Engineer: The site on this bacterial DUF86 domain-containing protein is a helical surface where hydrophobic side chains lie among acids and bases. How does an antibody Fv cover the greasy parts while accommodating the charges?

The target is: MPIKKQVVQEKLVKIRNMMDRIENMDFTEEEFGEDLDIQDLLVFRLEQATEAAIDIATHIISAKKLPRPENLKGLFEVLGEGKILTGETAEAMIKAVGFRNIAVHEYDDVKFDIKRVYGDYKDDVRDLKRFCAEVVEILEKE

The starting design is: VH: EVQLVESGGGLVQPGGSLRLSCAASGYTIGGYLIHWVRQAPGKGLEWIGGIYTSYGGEIFSPKFKGRFTISADTSKNTAYLQMNSLRAEDTAVYYCARERLFFGIEYWGQGTLVTVSS VL: DIQMTQSPSSLSASVGDRVTITCRASSSLDVEFLHWYQQKPGKAPKLLIYSASKLYSGVPSRFSGSRSGTDFTLTISSLQPEDFATYYCQQADSGTTFGQGTKVEIK

The two are predicted to dock like this:
Amino acid sequence: MPIKKQVVQEKLVKIRNMMDRIENMDFTEEEFGEDLDIQDLLVFRLEQATEAAIDIATHIISAKKLPRPENLKGLFEVLGEGKILTGETAEAMIKAVGFRNIAVHEYDDVKFDIKRVYGDYKDDVRDLKRFCAEVVEILEKE
Amino acid sequence: EVQLVESGGGLVQPGGSLRLSCAASGYTIGGYLIHWVRQAPGKGLEWIGGIYTSYGGEIFSPKFKGRFTISADTSKNTAYLQMNSLRAEDTAVYYCARERLFFGIEYWGQGTLVTVSS
Amino acid sequence: DIQMTQSPSSLSASVGDRVTITCRASSSLDVEFLHWYQQKPGKAPKLLIYSASKLYSGVPSRFSGSRSGTDFTLTISSLQPEDFATYYCQQADSGTTFGQGTKVEIK
């Protein structure tokens, strides 16, 4: 079953748009720590990008008839084991799912570590962009 | 095949405004980033910004944010660069160009010259 | 944004020479996001190399690209008369930044 390139491209554009919007945010560490709107917007954009990546991974697994995992992290484990994504990118996407799960369920919880979000987000954006680049390469081989 | 054609360049006085057009053919704009890149005479390439034509979401180099805006009209398969408060240093050839998400800028227009002079 | 420092700014070489041009990224840059362009006078740039080392369709095999750490290199193994041009690198990881260009002149 072939990958539906238009469907995947729409999700890739969403990820790229969210990451570019994050890169255009202008704040210091102090501003981030003090401004709940900045915190909310950054977390929202990372979550939206991760959900689009999950949609892409689900589609690729179905289209290539790969083993269906029992959870969202498994999507990227399957793609990494299948050598469809590089190991580095697969591991980064597993971490992104972990963040997304915490953000969806525990954002207002005392356990949610907003300071760690500040420390990690630039690498998270880079990892999501690398995921997109690897997916585009998959589409070009189809 | 895929073509991009810039238009709207010309002579303008300092402080003036000008709108450039990038007409695309051979594909439907949308789902791809359209870049604007300029080149002053004898100088290197300078990225201005871009737009995701389906979304209207523009991104900019920090240098150009505020004076320039980028838009698109998908019904005309055309992107636009609006330049305001023009200065002599904005004199350049302006290119529009299409990228497919991270694999370089594959298609370039021929460029249109903007001259900002009294 | 990641800055690209390109060297040399110009060079002169003879037909048949091996030519090397370098771009240094100001921070870590994955190979997928580094591209090389050729621009001849009065013309728009043309894509030569994408993702640091992959030849674009129709580009002669005398062109190659590589990465060592934060240094990215474009090599022309045997310079031809049609290769005189200005060459630019581009990072597309964080926004878009071009190197300042390298003008290659044939002696």

Analyst: It has to match both, position by position. All structures and outcomes here come from computation, not from experiment. Numbering runs sequentially along each chain; antibody residues carry VH or VL, and unprefixed residues belong to the target.

Engineer: The opening round pairs VH G57R in CDR-H2 with VL S94N in CDR-L3. What happens?

Analyst: VH G57R + VL S94N ranks far worse, so the start remains the running best. The original residues only graze R21 and E23, respectively, and the variant has no reliable pose. Arginine near R21 could be repelled, but neither replacement is tested alone.

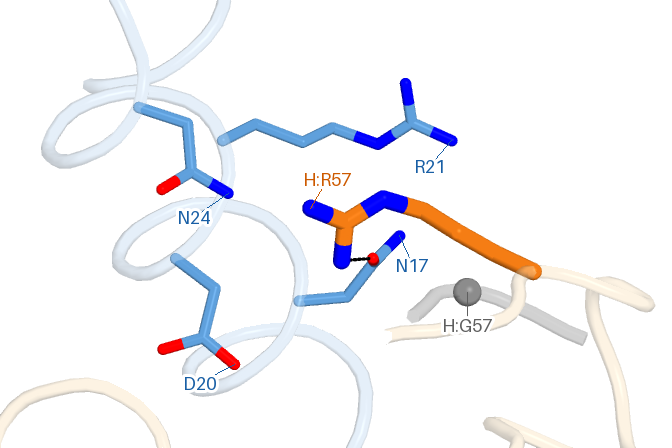
VH G57R near target N17, D20, R21 and N24, with the old side chain gray, the new one orange and target residues blue. Dashes in these pictures mark polar contacts in a single prediction; the text goes by what most predictions agree on, which may be fewer bonds.

Engineer: What about VH Y52L, also in CDR-H2?

Analyst: That is a predicted gain and becomes the running best. Tyrosine lies against V13 and R16 and hydrogen-bonds to R16 and D20. Leucine gives up those bonds, keeps the packing and adds N17. Meanwhile, the VH G31 backbone bonds to Q9, and VH Y55 reaches K14. A smaller hydrophobic side chain may let the loops settle more snugly.

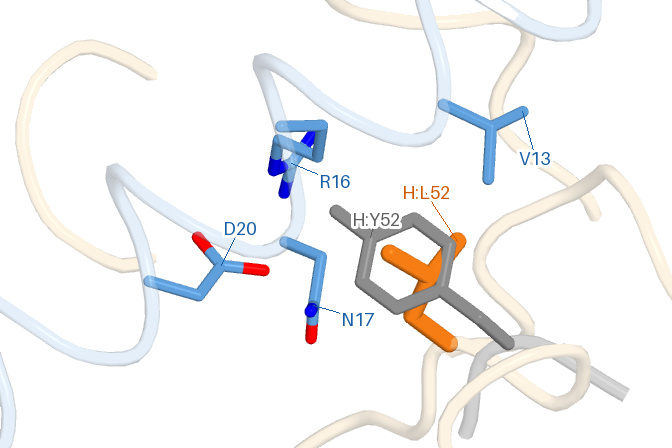
VH Y52L with target V13, R16, N17 and D20.

Engineer: How does VH E58T + VL D93Y, in CDR-H2 and CDR-L3, compare?

Analyst: It ranks better, and both are carried forward. VL Y93 trades aspartate's salt bridge with R126 for packing against R126 and K129 and a hydrogen bond to the R126 backbone, keeping its own backbone bond to K129. VL D30 now pairs with R126. VH T58 loses a backbone bond to N24. Aromatic rings suit the long stems of basic residues, though the credit cannot be divided.

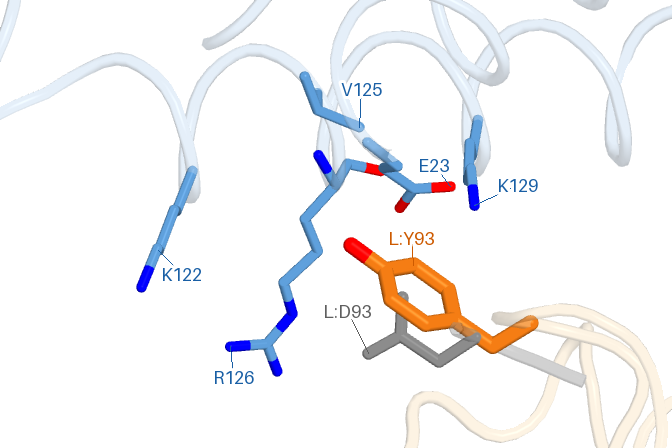
VL D93Y with target E23, K122, V125, R126 and K129.

Engineer: And VH G31S + VH F102Q, in CDR-H1 and CDR-H3?

Analyst: The pair brings a large predicted loss and is dropped. In the running best, VH G31 bonds to Q9 through its backbone, while VH F102 nestles against R16, K129 and C132. The variant cannot be placed with confidence. Polar glutamine may be a poor substitute for that ring, but serine could contribute too.

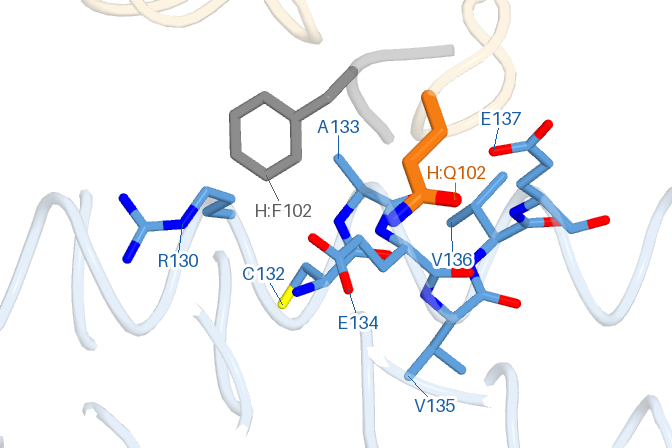
VH F102Q, laid onto the earlier design's pose, with target R130 and C132 through E137.

Engineer: What does VH Y55N + VH F102L do in CDR-H2 and CDR-H3?

Analyst: It is predicted to diminish binding sharply, so the running best stands. VH Y55 normally covers V13, K14 and N17. Both that ring and the phenylalanine give way to smaller side chains, and no dependable pose emerges. Lost packing surface is a plausible cause.

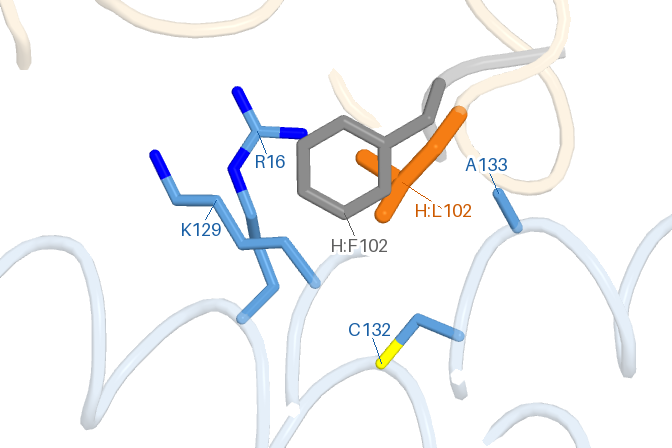
VH F102L, laid onto the earlier design's pose, with target R16, K129, C132 and A133.

Engineer: How about VH G31T + VH L101V, in CDR-H1 and CDR-H3?

Analyst: This ranks better and becomes the running best. Threonine preserves the backbone bond to Q9. Valine stays against L12 and V13, exchanging leucine's contact with R16 for one with C132, and VL S51 gains a hydrogen bond to E137. A compact side chain may suit that hydrophobic patch, although neither replacement is isolated.

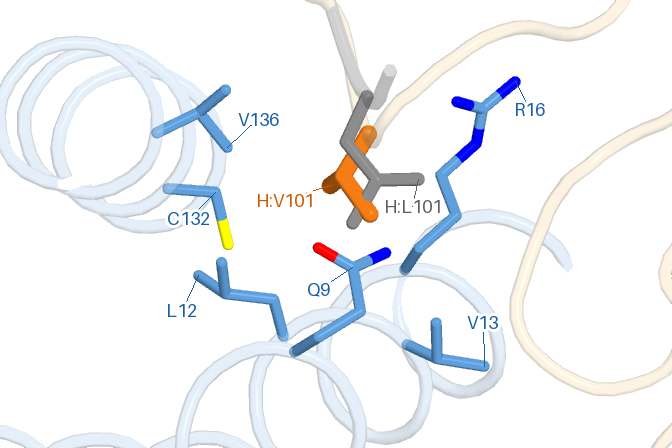
VH L101V with target Q9, L12, V13, R16, C132 and V136.

Engineer: What comes of VL E32A in CDR-L1?

Analyst: A predicted loss, and it is not kept. Glutamate rests against R130 and A133, close to the like-charged E134. Alanine removes that potential repulsion but touches only A133. CDR-H3 contacts rearrange, and the VH R100 salt bridge to E140 and VH T31 bond to Q9 disappear. The longer side chain may help hold the Fv in position.

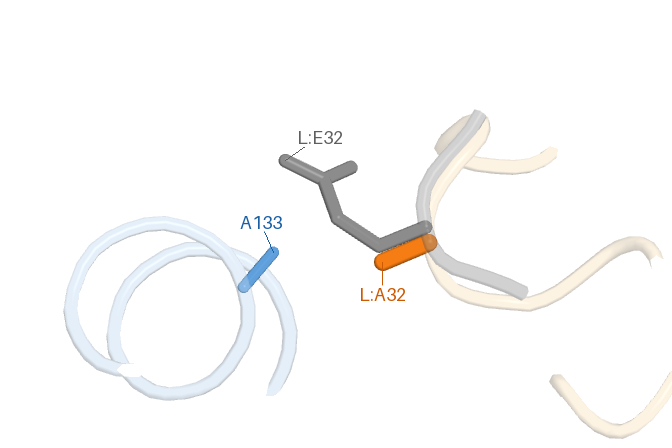
VL E32A with target A133, the old binder laid onto the new pose.

Engineer: Next comes VH F103I + VL D30E, in CDR-H3 and CDR-L1.

Analyst: That ranks worse, leaving the running best unchanged. Isoleucine contacts V136 and E140, as phenylalanine does. VL D30 forms salt bridges with R126 and R130, whereas glutamate keeps the one to R130, merely leans on R126 and approaches the like-charged E88. The VL S51 bond to E137 also goes. Either poorer charge pairing or the missing ring could be responsible.

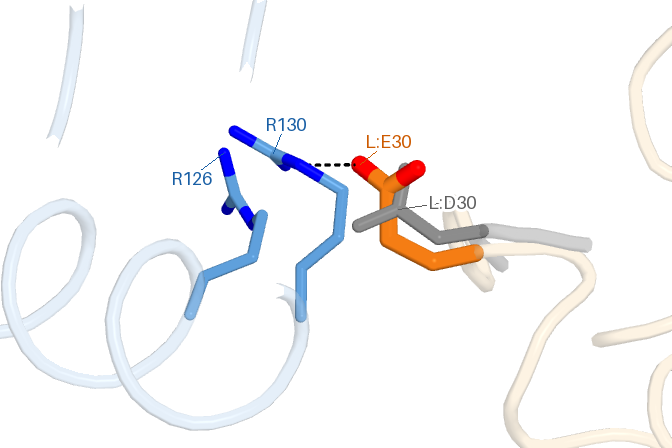
VL D30E with target R126 and R130.

Engineer: What does VH F102L do alone?

Analyst: It ranks far worse and is discarded. Leucine retains C132 but loses R16 and K129, and the VL D30 bridge to R126 and VL S51 bond to E137 vanish. This isolates the position: phenylalanine's broad ring seems to span neighbouring helices in a way that leucine cannot.

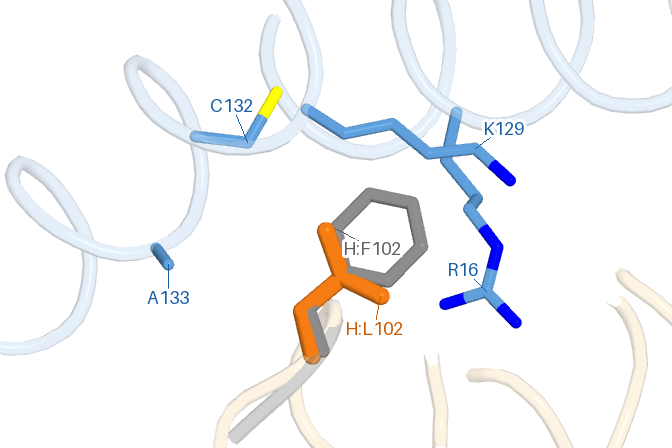
VH F102L with target R16, K129, C132 and A133.

Engineer: And VH G30L, in CDR-H1?

Analyst: The ranking is essentially unchanged, so glycine stays. Neither residue makes a lasting contact with the target, and the extra hydrophobic surface apparently finds nothing to cover.

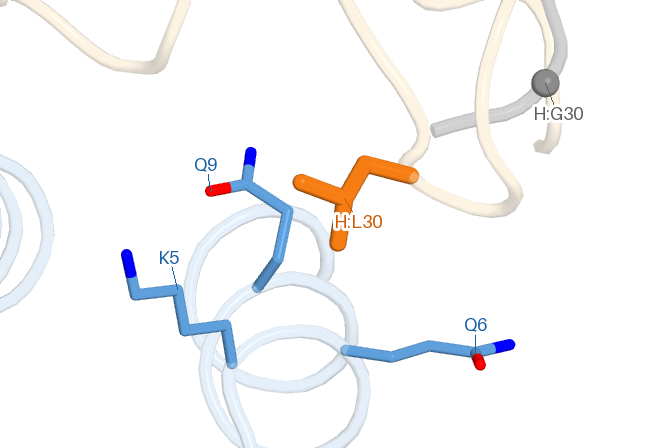
VH G30L with target K5, Q6 and Q9, the old binder laid onto the new pose.

Engineer: How does CDR-H3 take VH F102A + VH F103H?

Analyst: The predicted loss is large, and neither is retained. The original rings together cover R16, K129, C132, V136 and E140; without them, the pose is uncertain. Alanine's small size fits the earlier sensitivity at VH 102, but histidine's share cannot be separated.

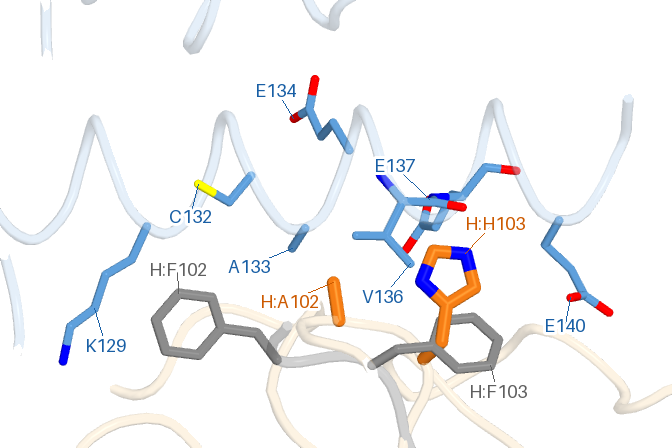
VH F102A + VH F103H, laid onto the earlier design's pose, with target K129, C132, A133, E134, V136, E137 and E140.

Engineer: What about VL E32S?

Analyst: Serine is predicted to diminish binding greatly, so glutamate remains. Like alanine, it touches A133 but not R130, and the same VH links to Q9 and E140 are lost. Both results suggest that a short side chain is inadequate here. The contacts do not explain why serine fares worse.

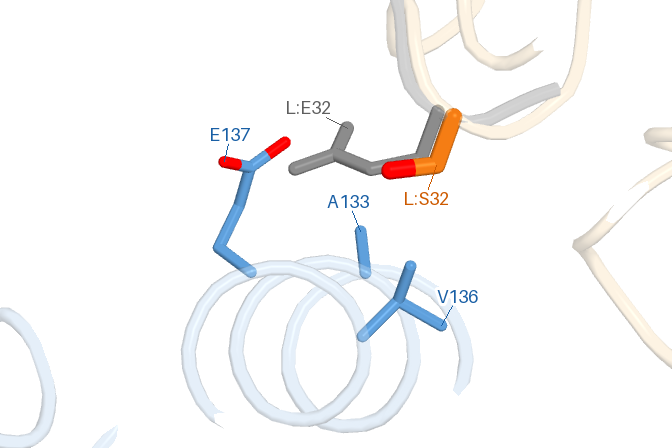
VL E32S with target A133, V136 and E137, the old binder laid onto the new pose.

Engineer: How does VH Y55N + VH F102L fare on the present running best?

Analyst: Again it ranks far worse and is set aside. No trustworthy pose replaces the ring contacts around V13 and C132. Since VH F102L is costly alone, this round says little about asparagine.

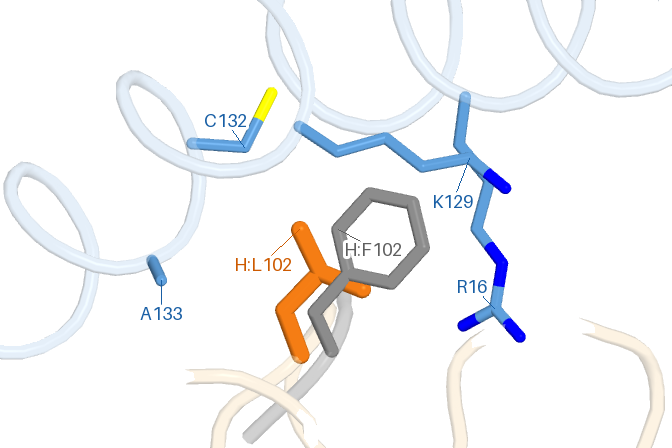
VH F102L with target R16, K129, C132 and A133.

Engineer: And VH Y55N + VH V101I?

Analyst: Another large predicted loss, so the running best holds. Asparagine makes no stable contact where tyrosine covers V13, K14 and N17. Isoleucine shifts from valine's partners, L12, V13 and C132, to R16 and V136. Both positions leave V13, which may matter, though the blame cannot be assigned to either.

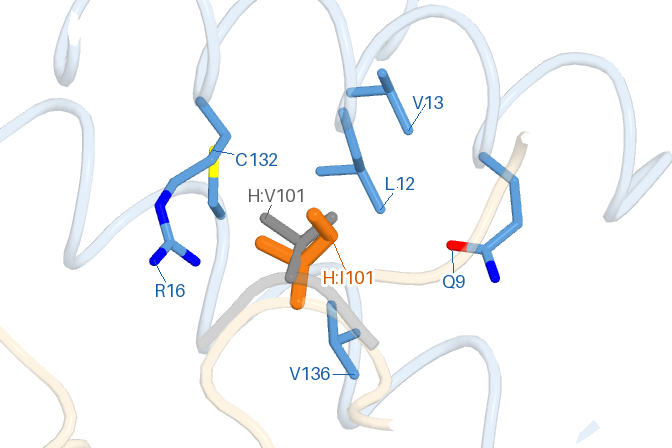
VH V101I with target Q9, L12, V13, R16, C132 and V136.

Engineer: What happens with VL D30E + VL Y50W, the latter in the framework?

Analyst: The combination is predicted to boost binding and becomes the running best. Tyrosine rests on E137, whereas tryptophan lies against V136 and E140. VL E30 keeps a salt bridge to R126 but not R130. VH F102 gains L12, VH T58 bonds to N24 through its backbone, and VH E106 no longer sits near the like-charged E140. The larger ring is an appealing explanation, since VL D30E also appears in a losing pair, but tryptophan is never tested alone.

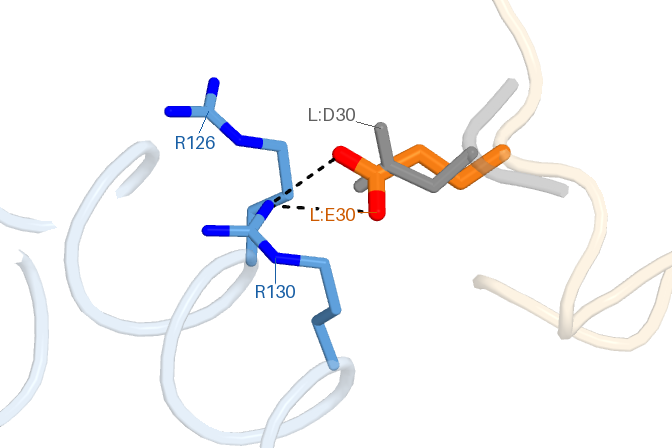
VL D30E with target R126 and R130.

Engineer: What does VL E30L change?

Analyst: It ranks about level, and glutamate stays. Leucine gives up the salt bridge to R126 but lies along both R126 and R130. Packing against the arginine stems may make up for the missing charge.

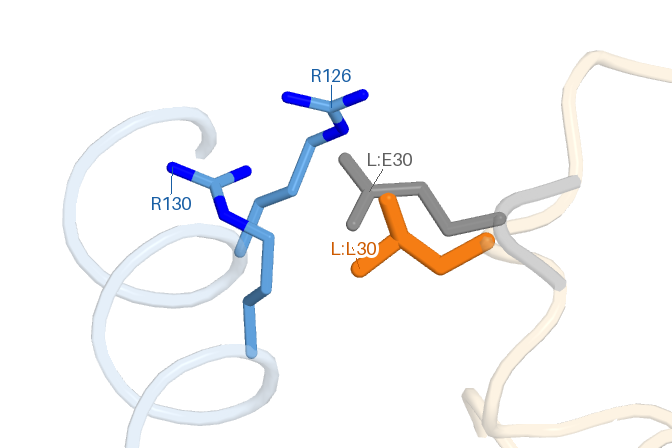
VL E30L with target R126 and R130.

Engineer: And the two together, VH G30L + VL E30L?

Analyst: Again there is no clear predicted change, and neither is kept. VH L30, like glycine, stays clear of steady contact, while VL L30 makes the same trade of salt bridge for packing.

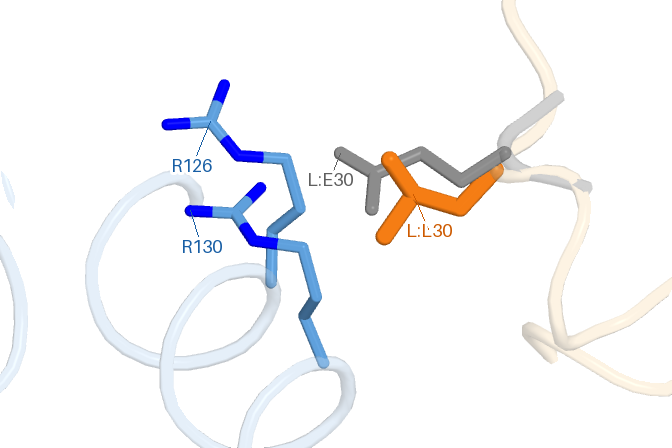
VL E30L with target R126 and R130.

Engineer: Which design is best overall?

Analyst: The one carrying VH G31T + VH Y52L + VH E58T + VH L101V + VL D30E + VL Y50W + VL D93Y. It ranks far better than the start, with a confidently predicted interface.

Its sequence is: VH: EVQLVESGGGLVQPGGSLRLSCAASGYTIGTYLIHWVRQAPGKGLEWIGGILTSYGGTIFSPKFKGRFTISADTSKNTAYLQMNSLRAEDTAVYYCARERVFFGIEYWGQGTLVTVSS VL: DIQMTQSPSSLSASVGDRVTITCRASSSLEVEFLHWYQQKPGKAPKLLIWSASKLYSGVPSRFSGSRSGTDFTLTISSLQPEDFATYYCQQAYSGTTFGQGTKVEIK

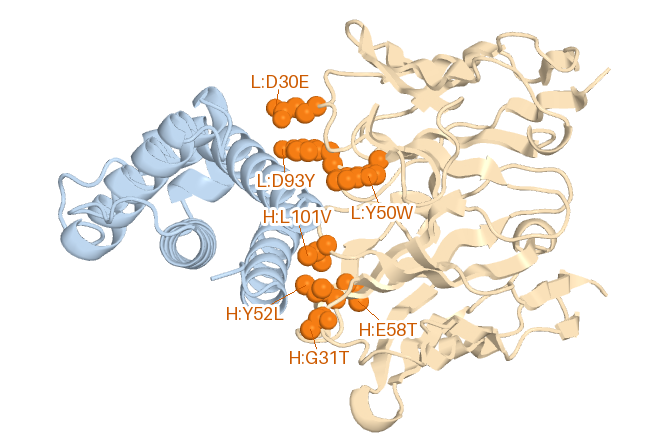
The whole final complex, with the target pale blue, the binder pale orange and side chains that differ from the start as orange spheres.

Engineer: So what does this target want from a binder?

Analyst: The predictions favor a hydrophobic centre over L12, V13, C132 and V136. The clearest single-replacement evidence is for phenylalanine at VH 102, leucine over tyrosine at VH 52, and glutamate over short side chains at VL 32. Paired replacements give more tentative support to valine at VH 101 and aromatic rings at VH 55, VH 103, VL 50 and VL 93.

In the best model, charges complement that packing: VH E99 pairs with R16, VH R100 with E140, and VL K54 with E137. VL 30 accepts either glutamate or leucine beside R126, while leucine at VH 30 adds nothing evident.

The predictions argue against shrinking the central rings, trimming VL E32 just because an acid lies nearby, or combining arginine at VH 57 with asparagine at VL 94.